Antibody variants against the mRNA interferase RelE

The target is RelE from the Terrabacteria group, possibly a single domain of it: MNYQINFIPEALTDMKKLDHSVRPQVVKGIQKVSQNPVSIYQGGYGKPLGNKDDSNLTGLFKIKFRGIGIRVVYSVEEKQGVMTIIIVSVRADNQVYQEASKRKSKHNL

The starting binder is an antibody Fv, numbered sequentially along each chain: VH: QVQLVQSGAEVKKPGSSVKVSCKASGGIFENYIYHWVRQAPGQGLEWIGRIFLFLGILNYNQKFKGRATITADKSTSTAYMELSSLRSEDTAVYYCARSDGRINELFEYWGQGTLVTVSS VL: QIQLTQSPSSLSASVGDRVTITCSASSSVFNVYWYQQKPGKAPKAWIYYTSNLQSGVPSRFSGSGSGTDYTLTISSLQPEDFATYYCQQYNSTSSTFGGGTKVEIK

In silico complex, binder last:
Amino acid sequence: MNYQINFIPEALTDMKKLDHSVRPQVVKGIQKVSQNPVSIYQGGYGKPLGNKDDSNLTGLFKIKFRGIGIRVVYSVEEKQGVMTIIIVSVRADNQVYQEASKRKSKHNL
Amino acid sequence: QVQLVQSGAEVKKPGSSVKVSCKASGGIFENYIYHWVRQAPGQGLEWIGRIFLFLGILNYNQKFKGRATITADKSTSTAYMELSSLRSEDTAVYYCARSDGRINELFEYWGQGTLVTVSS
Amino acid sequence: QIQLTQSPSSLSASVGDRVTITCSASSSVFNVYWYQQKPGKAPKAWIYYTSNLQSGVPSRFSGSGSGTDYTLTISSLQPEDFATYYCQQYNSTSSTFGGGTKVEIK
Repeated sequence: MNYQINFIPEALTDMKKLDHSVRPQVVKGIQKVSQNPVSIYQGGYGKPLGNKDDSNLTGLFKIKFRGIGIRVVYSVEEKQGVMTIIIVSVRADNQVYQEASKRKSKHNL
Repeated sequence: QVQLVQSGAEVKKPGSSVKVSCKASGGIFENYIYHWVRQAPGQGLEWIGRIFLFLGILNYNQKFKGRATITADKSTSTAYMELSSLRSEDTAVYYCARSDGRINELFEYWGQGTLVTVSS
Repeated sequence: QIQLTQSPSSLSASVGDRVTITCSASSSVFNVYWYQQKPGKAPKAWIYYTSNLQSGVPSRFSGSGSGTDYTLTISSLQPEDFATYYCQQYNSTSSTFGGGTKVEIK
């Protein structure tokens, strides 16, 4: 069942920073995941994030675009059918996950 | 203030094409989603498709895929919908509508509509 | 593609009546949106996410539902409520409108 895709303002800014040749692939991947964004343990596409150090990543999921080095972090509101994009990053280290936790808290996600 | 101003009414023959424009004001043009919706006389609303320039999103109702072409020009803040191979069943009022792709997909603002009449 | 079937297609009611309009989806959806359209005018956004009233919509309007079955209710019909009401589903790739329900004042 296709979910509605929303971006927080910071995530749209992240998308603007992507190269024009890369952005269409990221959009297509997000749209594919939106068809069933819940946890892989529930049969969806969503790869859950766990807690890391002082970051609260519970309830967040990731999409890896390994060929282009992009990561997307999102949350899911199953009752409302909404997939919210929290961060789009070229980084793959702990700093991206700390930023994702910060944005999650700021937007009460 | 947000306004969507559409091009004027058109009379077309079967087999021809029509291109309807929708000039937007209020906000940064590419940050919004522009939709096209039509309404045949005495009938309901029918979604044709949408464009979101910022993310490069373009989607069509499958019914119109192959006949409808949606484009936009951010330099003139104008969205376009072209419908080819016109038939009498395509006689309708064509609306553009705007939604905010960052929060919810509600069609909050609508153009005044463009009557397209297809007759021999 | 998801079809939305509205019922009834039209109705006549008196000022003060409770009016209920239904919207049935061919398969489960998360939410519906409602639009009001008066003759000769573009539709207006009315209810979003099934139950949230758009700014300026009178509190006599309410929306509810889940799965395949959704409703719009007017608790006490007023003369300005004469219009056609459309339900809509919207997702990441497409949108569908119901066939509309015309509300006429007796």

The heavy chain meets a largely hydrophobic patch on the target, formed by Phe7 on a strand and the helical residues Leu12, Met15, Lys16 and Val27. The light chain covers the target's N-terminus and its loop around Gln80, and both chains reach the target strand running from Gln4 to Phe7. All structures and effects described here are a model's predictions, plausible but untested by experiment.

Does changing heavy-chain leucine 55 to phenylalanine strengthen the hold on the target? No, predicted binding gets weaker, and the starting design remains the current lead. This CDR-H2 leucine rests against target Phe7, Leu12 and Met15, whereas the variant cannot be placed reliably. The ring may be too bulky for the patch.

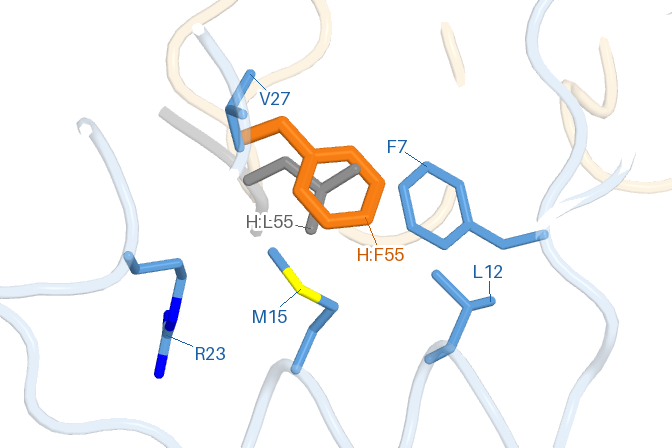
Heavy-chain leucine 55 (gray) to phenylalanine (orange), with target residues including Phe7, Leu12 and Met15 in blue. Here and below, any dashes link polar atoms that lie close in one sampled model; the description keeps to bonds found in a majority of the models.

If light-chain asparagine 91 to threonine were the only difference from the current lead, would binding remain the same? Yes, it is predicted to stay about the same, and the replacement is not kept. Either small polar side chain lets this CDR-L3 position lie against target Asn2.

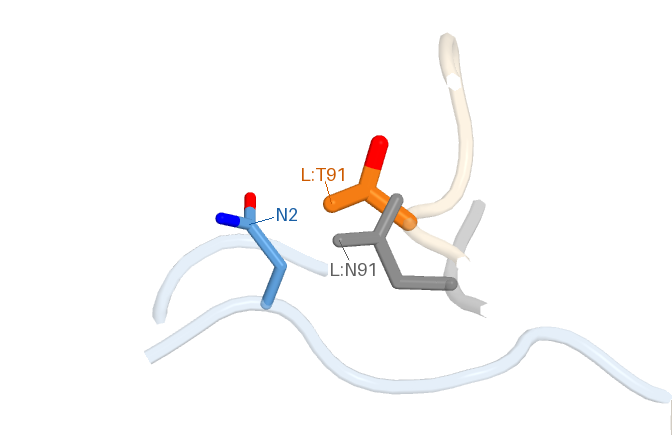
Light-chain asparagine 91 to threonine, beside target Asn2.

Where does heavy-chain leucine 55 to lysine belong: stronger binder, weaker binder or no change? It is a far weaker binder in the model, so leucine stays. The variant's pose is uncertain, but putting a charge where leucine meets target Phe7, Leu12 and Met15 would probably strip water from it with little compensation.

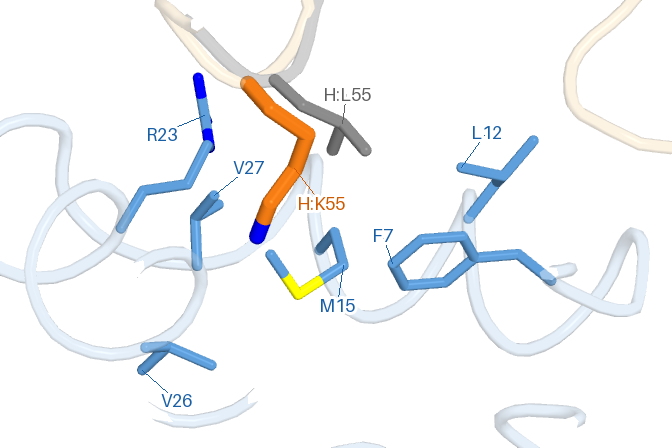
Heavy-chain leucine 55 to lysine, overlaid on the earlier design's pose, near target Phe7, Leu12, Met15 and Val27.

What does heavy-chain glutamate 105 to glycine do to binding? It enhances predicted binding, and this variant becomes the current lead. The CDR-H3 glutamate lies against target Gln4, which glycine only grazes. Elsewhere, heavy-chain Asn104 gains a backbone hydrogen bond to target Asn6, heavy-chain Glu30 forms a salt bridge with target Lys16, and heavy-chain Leu55 reaches target Val27. Heavy-chain Arg102 leaves target Leu12, and light-chain Ser92 loses its hydrogen bond to target Ser34. A small, flexible glycine may let the loop settle better along the strand.

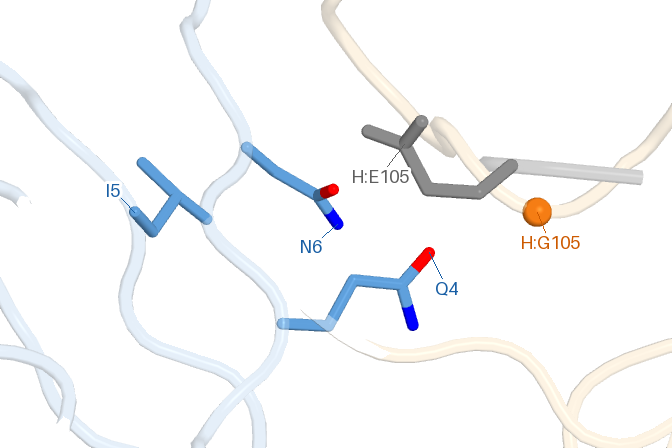
Heavy-chain glutamate 105 to glycine, with target Gln4, Ile5 and Asn6.

Imagine a variant that differs from the current lead only by heavy-chain isoleucine 57 to leucine: how would its affinity compare? Its computed affinity is lower, so isoleucine stays. Both isomers touch target Val27 from CDR-H2, and the contacts do not explain the difference.

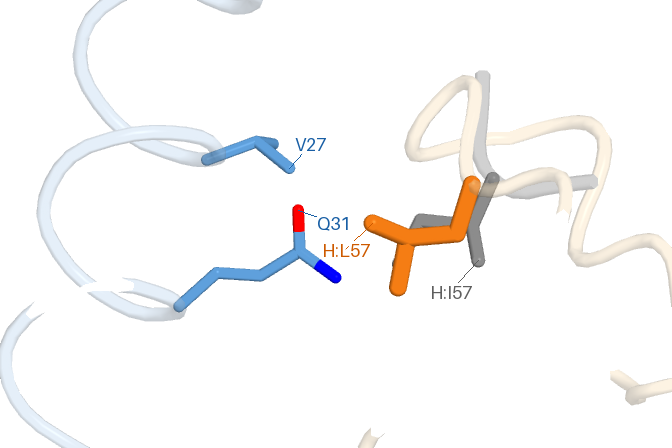
Heavy-chain isoleucine 57 to leucine, near target Val27 and Gln31.

Would one anticipate weaker binding from light-chain tyrosine 90 to histidine? No, comparable binding is expected, and the current lead stands. Both rings lean on target Gln4 from CDR-L3. Light-chain Ser92 gains hydrogen bonds to target Ser34 and the Tyr3 backbone, without evident net benefit.

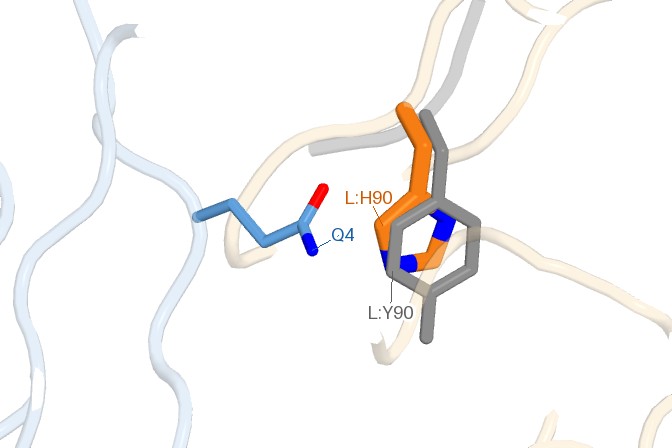
Light-chain tyrosine 90 to histidine, beside target Gln4.

Does heavy-chain glutamate 30 to tyrosine tighten the binder's grip? No, modelled binding weakens, and glutamate is retained. The salt bridge from CDR-H1 to target Lys16 disappears, and tyrosine finds no lasting partner. Heavy-chain Asn104 and light-chain Tyr49 also lose hydrogen bonds to target Asn6. New contacts from heavy-chain Arg102 to target Leu12 and from light-chain Ser92 to target Tyr3 apparently cannot compensate.

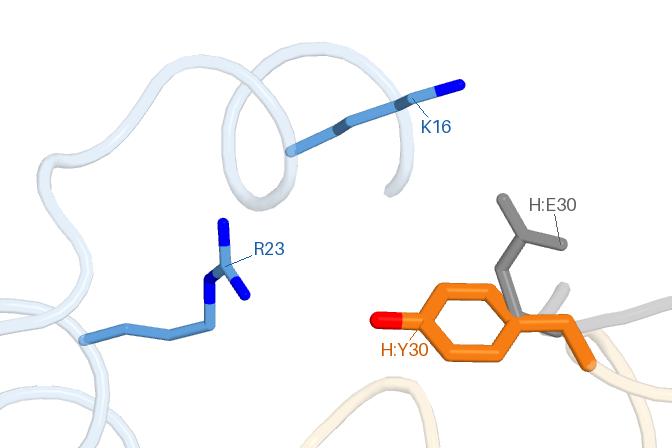
Heavy-chain glutamate 30 to tyrosine, with target Lys16 and Arg23.

If heavy-chain leucine 55 to tryptophan were the only change, would binding hold steady? No, it is predicted to fall sharply, and the variant is dropped. Leucine now sits among target Phe7, Met15 and Val27, while tryptophan yields no dependable bound arrangement. Its double ring probably exceeds the available space.

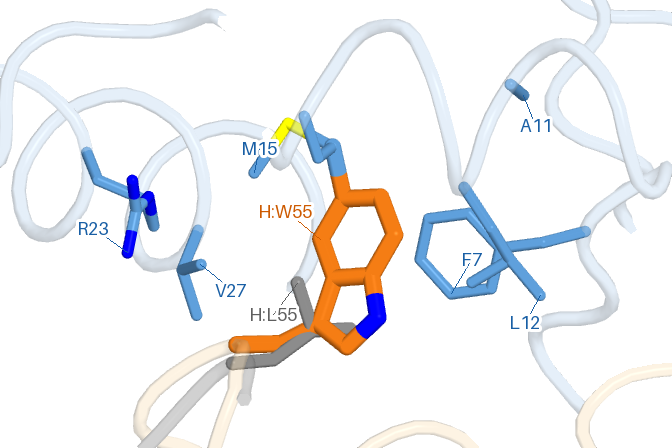
Heavy-chain leucine 55 to tryptophan, near target Phe7, Leu12, Met15 and Val27.

Should heavy-chain glycine 101 to proline be classed as stronger, weaker or unchanged? It is a stronger binder by prediction and becomes the current lead. Proline preserves the backbone-to-backbone hydrogen bond from CDR-H3 to target Phe7 and adds packing against that residue. Heavy-chain Asn31 also meets target Leu12, and light-chain Ser92 pairs backbones with target Tyr3. The proline ring may help both by supplying nonpolar surface and by stiffening the loop.

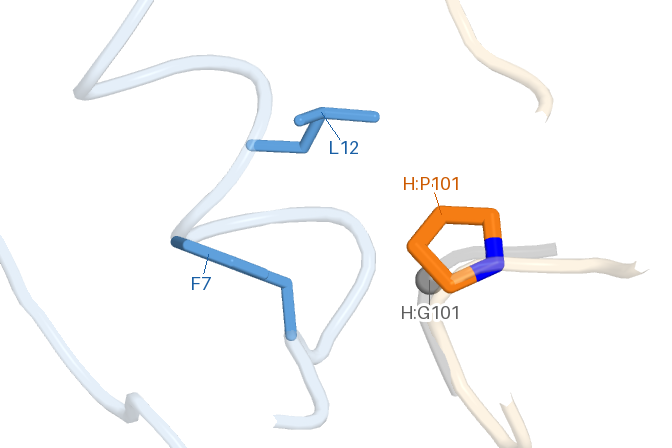
Heavy-chain glycine 101 to proline, with target Phe7 and Leu12.

How does light-chain phenylalanine 30 to tryptophan affect binding? It impairs predicted binding, so phenylalanine stays. Both CDR-L1 rings contact target Met1, Tyr3, Gln80 and Gly81, and tryptophan also reaches target Glu78 and hydrogen bonds to the Asn2 backbone. These added contacts leave the decline unexplained.

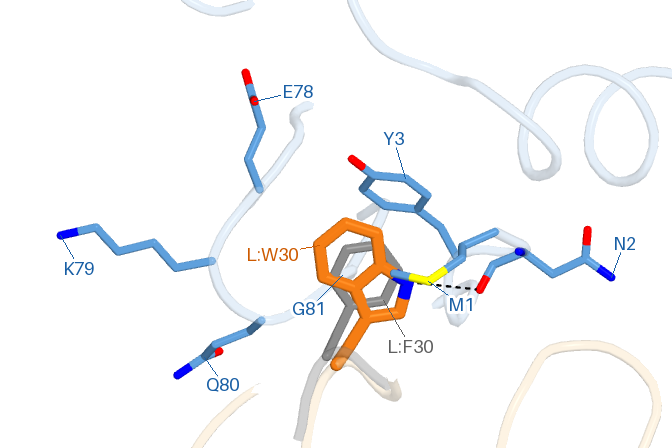
Light-chain phenylalanine 30 to tryptophan, with target Met1 to Tyr3 and Glu78 to Gly81.

Suppose heavy-chain leucine 55 to phenylalanine is made in the current lead, with its altered CDR-H3: how would affinity compare? Computed affinity is far lower, and leucine is kept. The ring retains leucine's contacts with target Phe7, Met15 and Val27 and adds Leu12. However, heavy-chain Ile57 loses target Val27, light-chain Asn91 loses target Asn2, and light-chain Ser92 loses its backbone bond to target Tyr3. The extra bulk may nudge the whole antibody out of position.

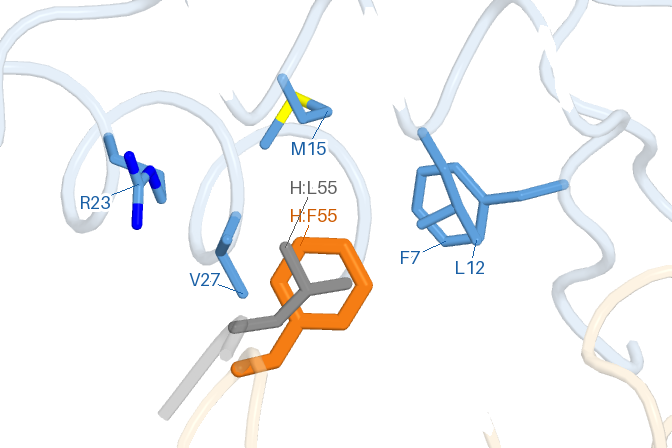
Heavy-chain leucine 55 to phenylalanine, among target Phe7, Leu12, Met15 and Val27.

Would one expect heavy-chain glutamate 30 to tyrosine to weaken the current lead, which now carries heavy-chain Pro101? Yes, weaker binding is predicted, and glutamate stays. Tyrosine again gives up the salt bridge to target Lys16 and makes no stable contact. No other contacts change this time, which suggests that the charge pair itself matters.

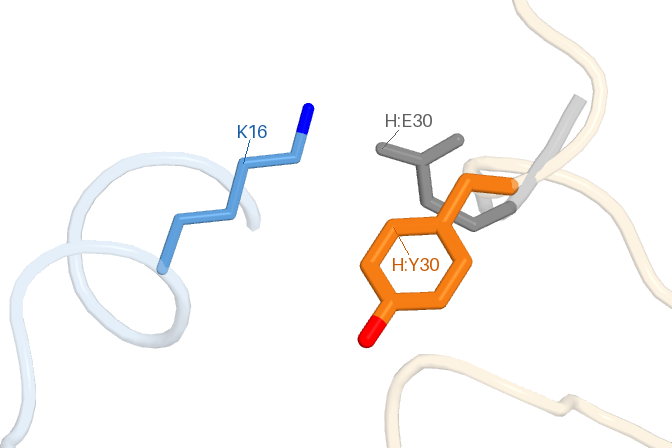
Heavy-chain glutamate 30 to tyrosine, with target Lys16.

Does light-chain serine 92 to asparagine strengthen the hold on the target? Yes, modelled binding strengthens, and this variant becomes the current lead. Serine pairs backbones with target Tyr3 and touches Ile5. Asparagine hydrogen bonds to the target backbone at both Tyr3 and Ile5 and rests against Gln4 and Ile5, although light-chain Asn91 loses target Asn2. An amide can both donate and accept hydrogen bonds, which plausibly suits an exposed strand edge.

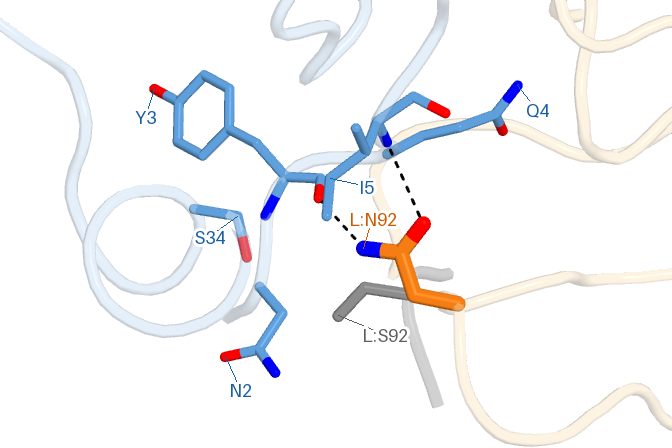
Light-chain serine 92 to asparagine, with target Asn2 to Ile5 and Ser34.

With light-chain serine 28 to valine as the sole difference, would binding remain the same? Yes, predicted binding is about the same, and serine stays. Valine turns a glancing CDR-L1 contact with target Met1 into fuller packing, and heavy-chain Asn104 gains a backbone hydrogen bond to target Gln4. A chain end may be too mobile to reward extra packing.

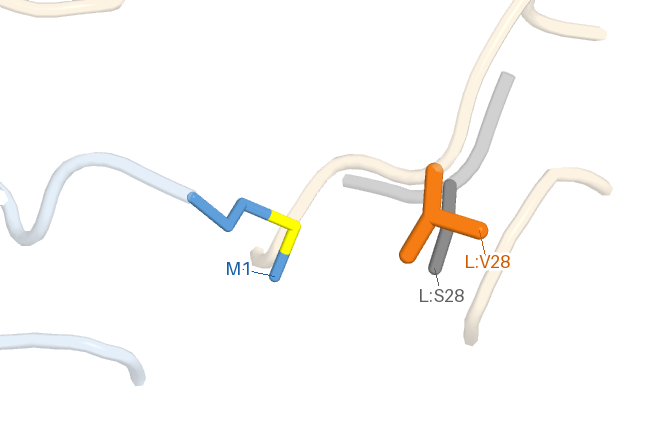
Light-chain serine 28 to valine, beside target Met1.

Which description fits heavy-chain phenylalanine 54 to leucine: stronger binder, weaker binder or no change? The model makes it a stronger binder, and it becomes the current lead. The CDR-H2 phenylalanine spreads over target Leu12, Met15, Lys16 and Arg23, whereas leucine touches only Lys16. Heavy-chain Asn104 gains a backbone hydrogen bond to target Gln4, while heavy-chain Asn31 loses a hydrogen bond to target Lys16. The contacts alone do not explain the gain, though a smaller side chain might ease crowding against the helix.

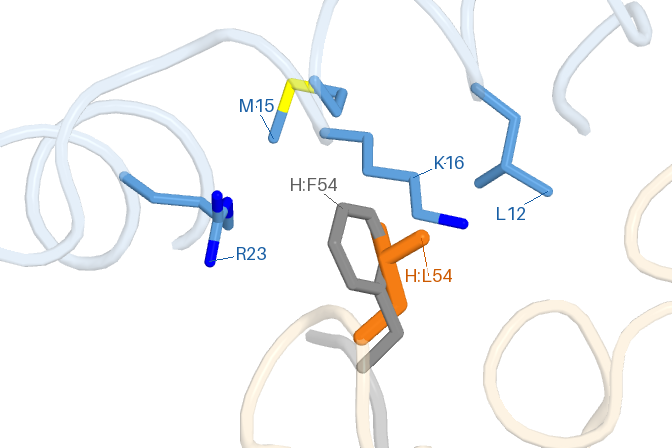
Heavy-chain phenylalanine 54 to leucine, with target Leu12, Met15, Lys16 and Arg23.

What does light-chain tyrosine 33 to glycine do to binding? It leaves predicted binding roughly unchanged and is not carried forward. This CDR-L1 position loses its hydrogen bond to target Gln4. Heavy-chain Pro101 stops packing against target Phe7, and heavy-chain Arg102 and Asn104 lose backbone bonds to target Asn6 and Gln4, respectively. New contacts may offset this: heavy-chain Asn31 with target Lys16, heavy-chain Ile57 with target Gln31, and heavy-chain Arg102 with target Leu12.

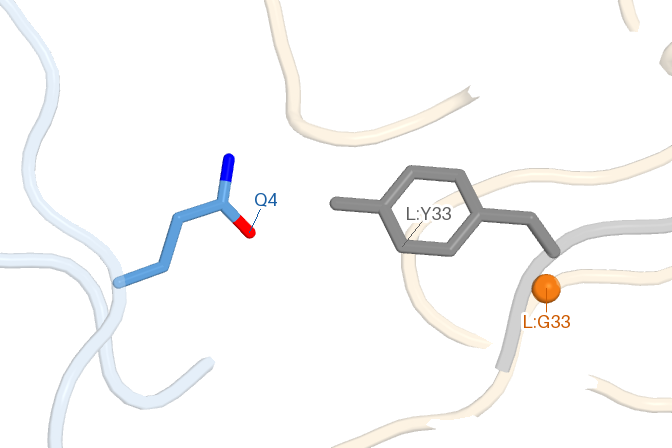
Light-chain tyrosine 33 to glycine, near target Gln4.

The best design overall combines heavy-chain glutamate 105 to glycine, glycine 101 to proline and phenylalanine 54 to leucine with light-chain serine 92 to asparagine. It is predicted to bind far better than the start, and its interface is modelled with confidence.

Its sequence is: VH: QVQLVQSGAEVKKPGSSVKVSCKASGGIFENYIYHWVRQAPGQGLEWIGRIFLLLGILNYNQKFKGRATITADKSTSTAYMELSSLRSEDTAVYYCARSDPRINGLFEYWGQGTLVTVSS VL: QIQLTQSPSSLSASVGDRVTITCSASSSVFNVYWYQQKPGKAPKAWIYYTSNLQSGVPSRFSGSGSGTDYTLTISSLQPEDFATYYCQQYNNTSSTFGGGTKVEIK

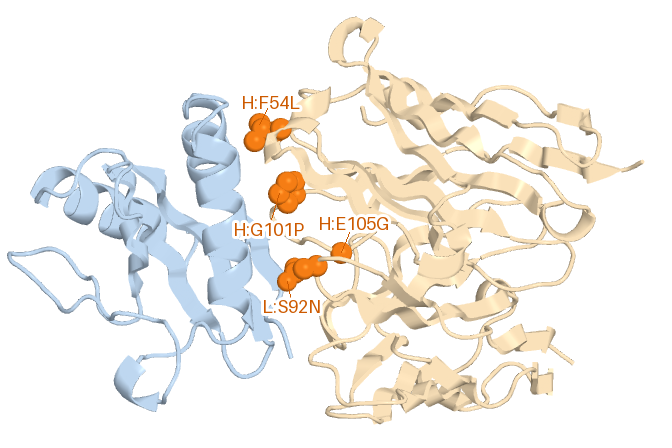
The final complex, with the target in pale blue, the binder in pale orange and side chains that differ from the start as orange spheres.

On the target's helical face, the predictions favor moderately sized aliphatic side chains: leucine at heavy-chain positions 54 and 55 and isoleucine at 57, with heavy-chain Glu30 paired to target Lys16. Along the target strand, they favor hydrogen bonds involving the backbone, made by heavy-chain Pro101, Arg102 and Asn104 and light-chain Asn92, with a small glycine at heavy-chain position 105. Between the target's N-terminus and Gln80 loop, they prefer light-chain Phe30 to the larger tryptophan. Light-chain positions 28, 33, 90 and 91 tolerate the replacements tried. The predictions argue against trading away the salt bridge, against leucine at heavy-chain position 57, and most strongly against aromatic bulk or a positive charge at heavy-chain position 55.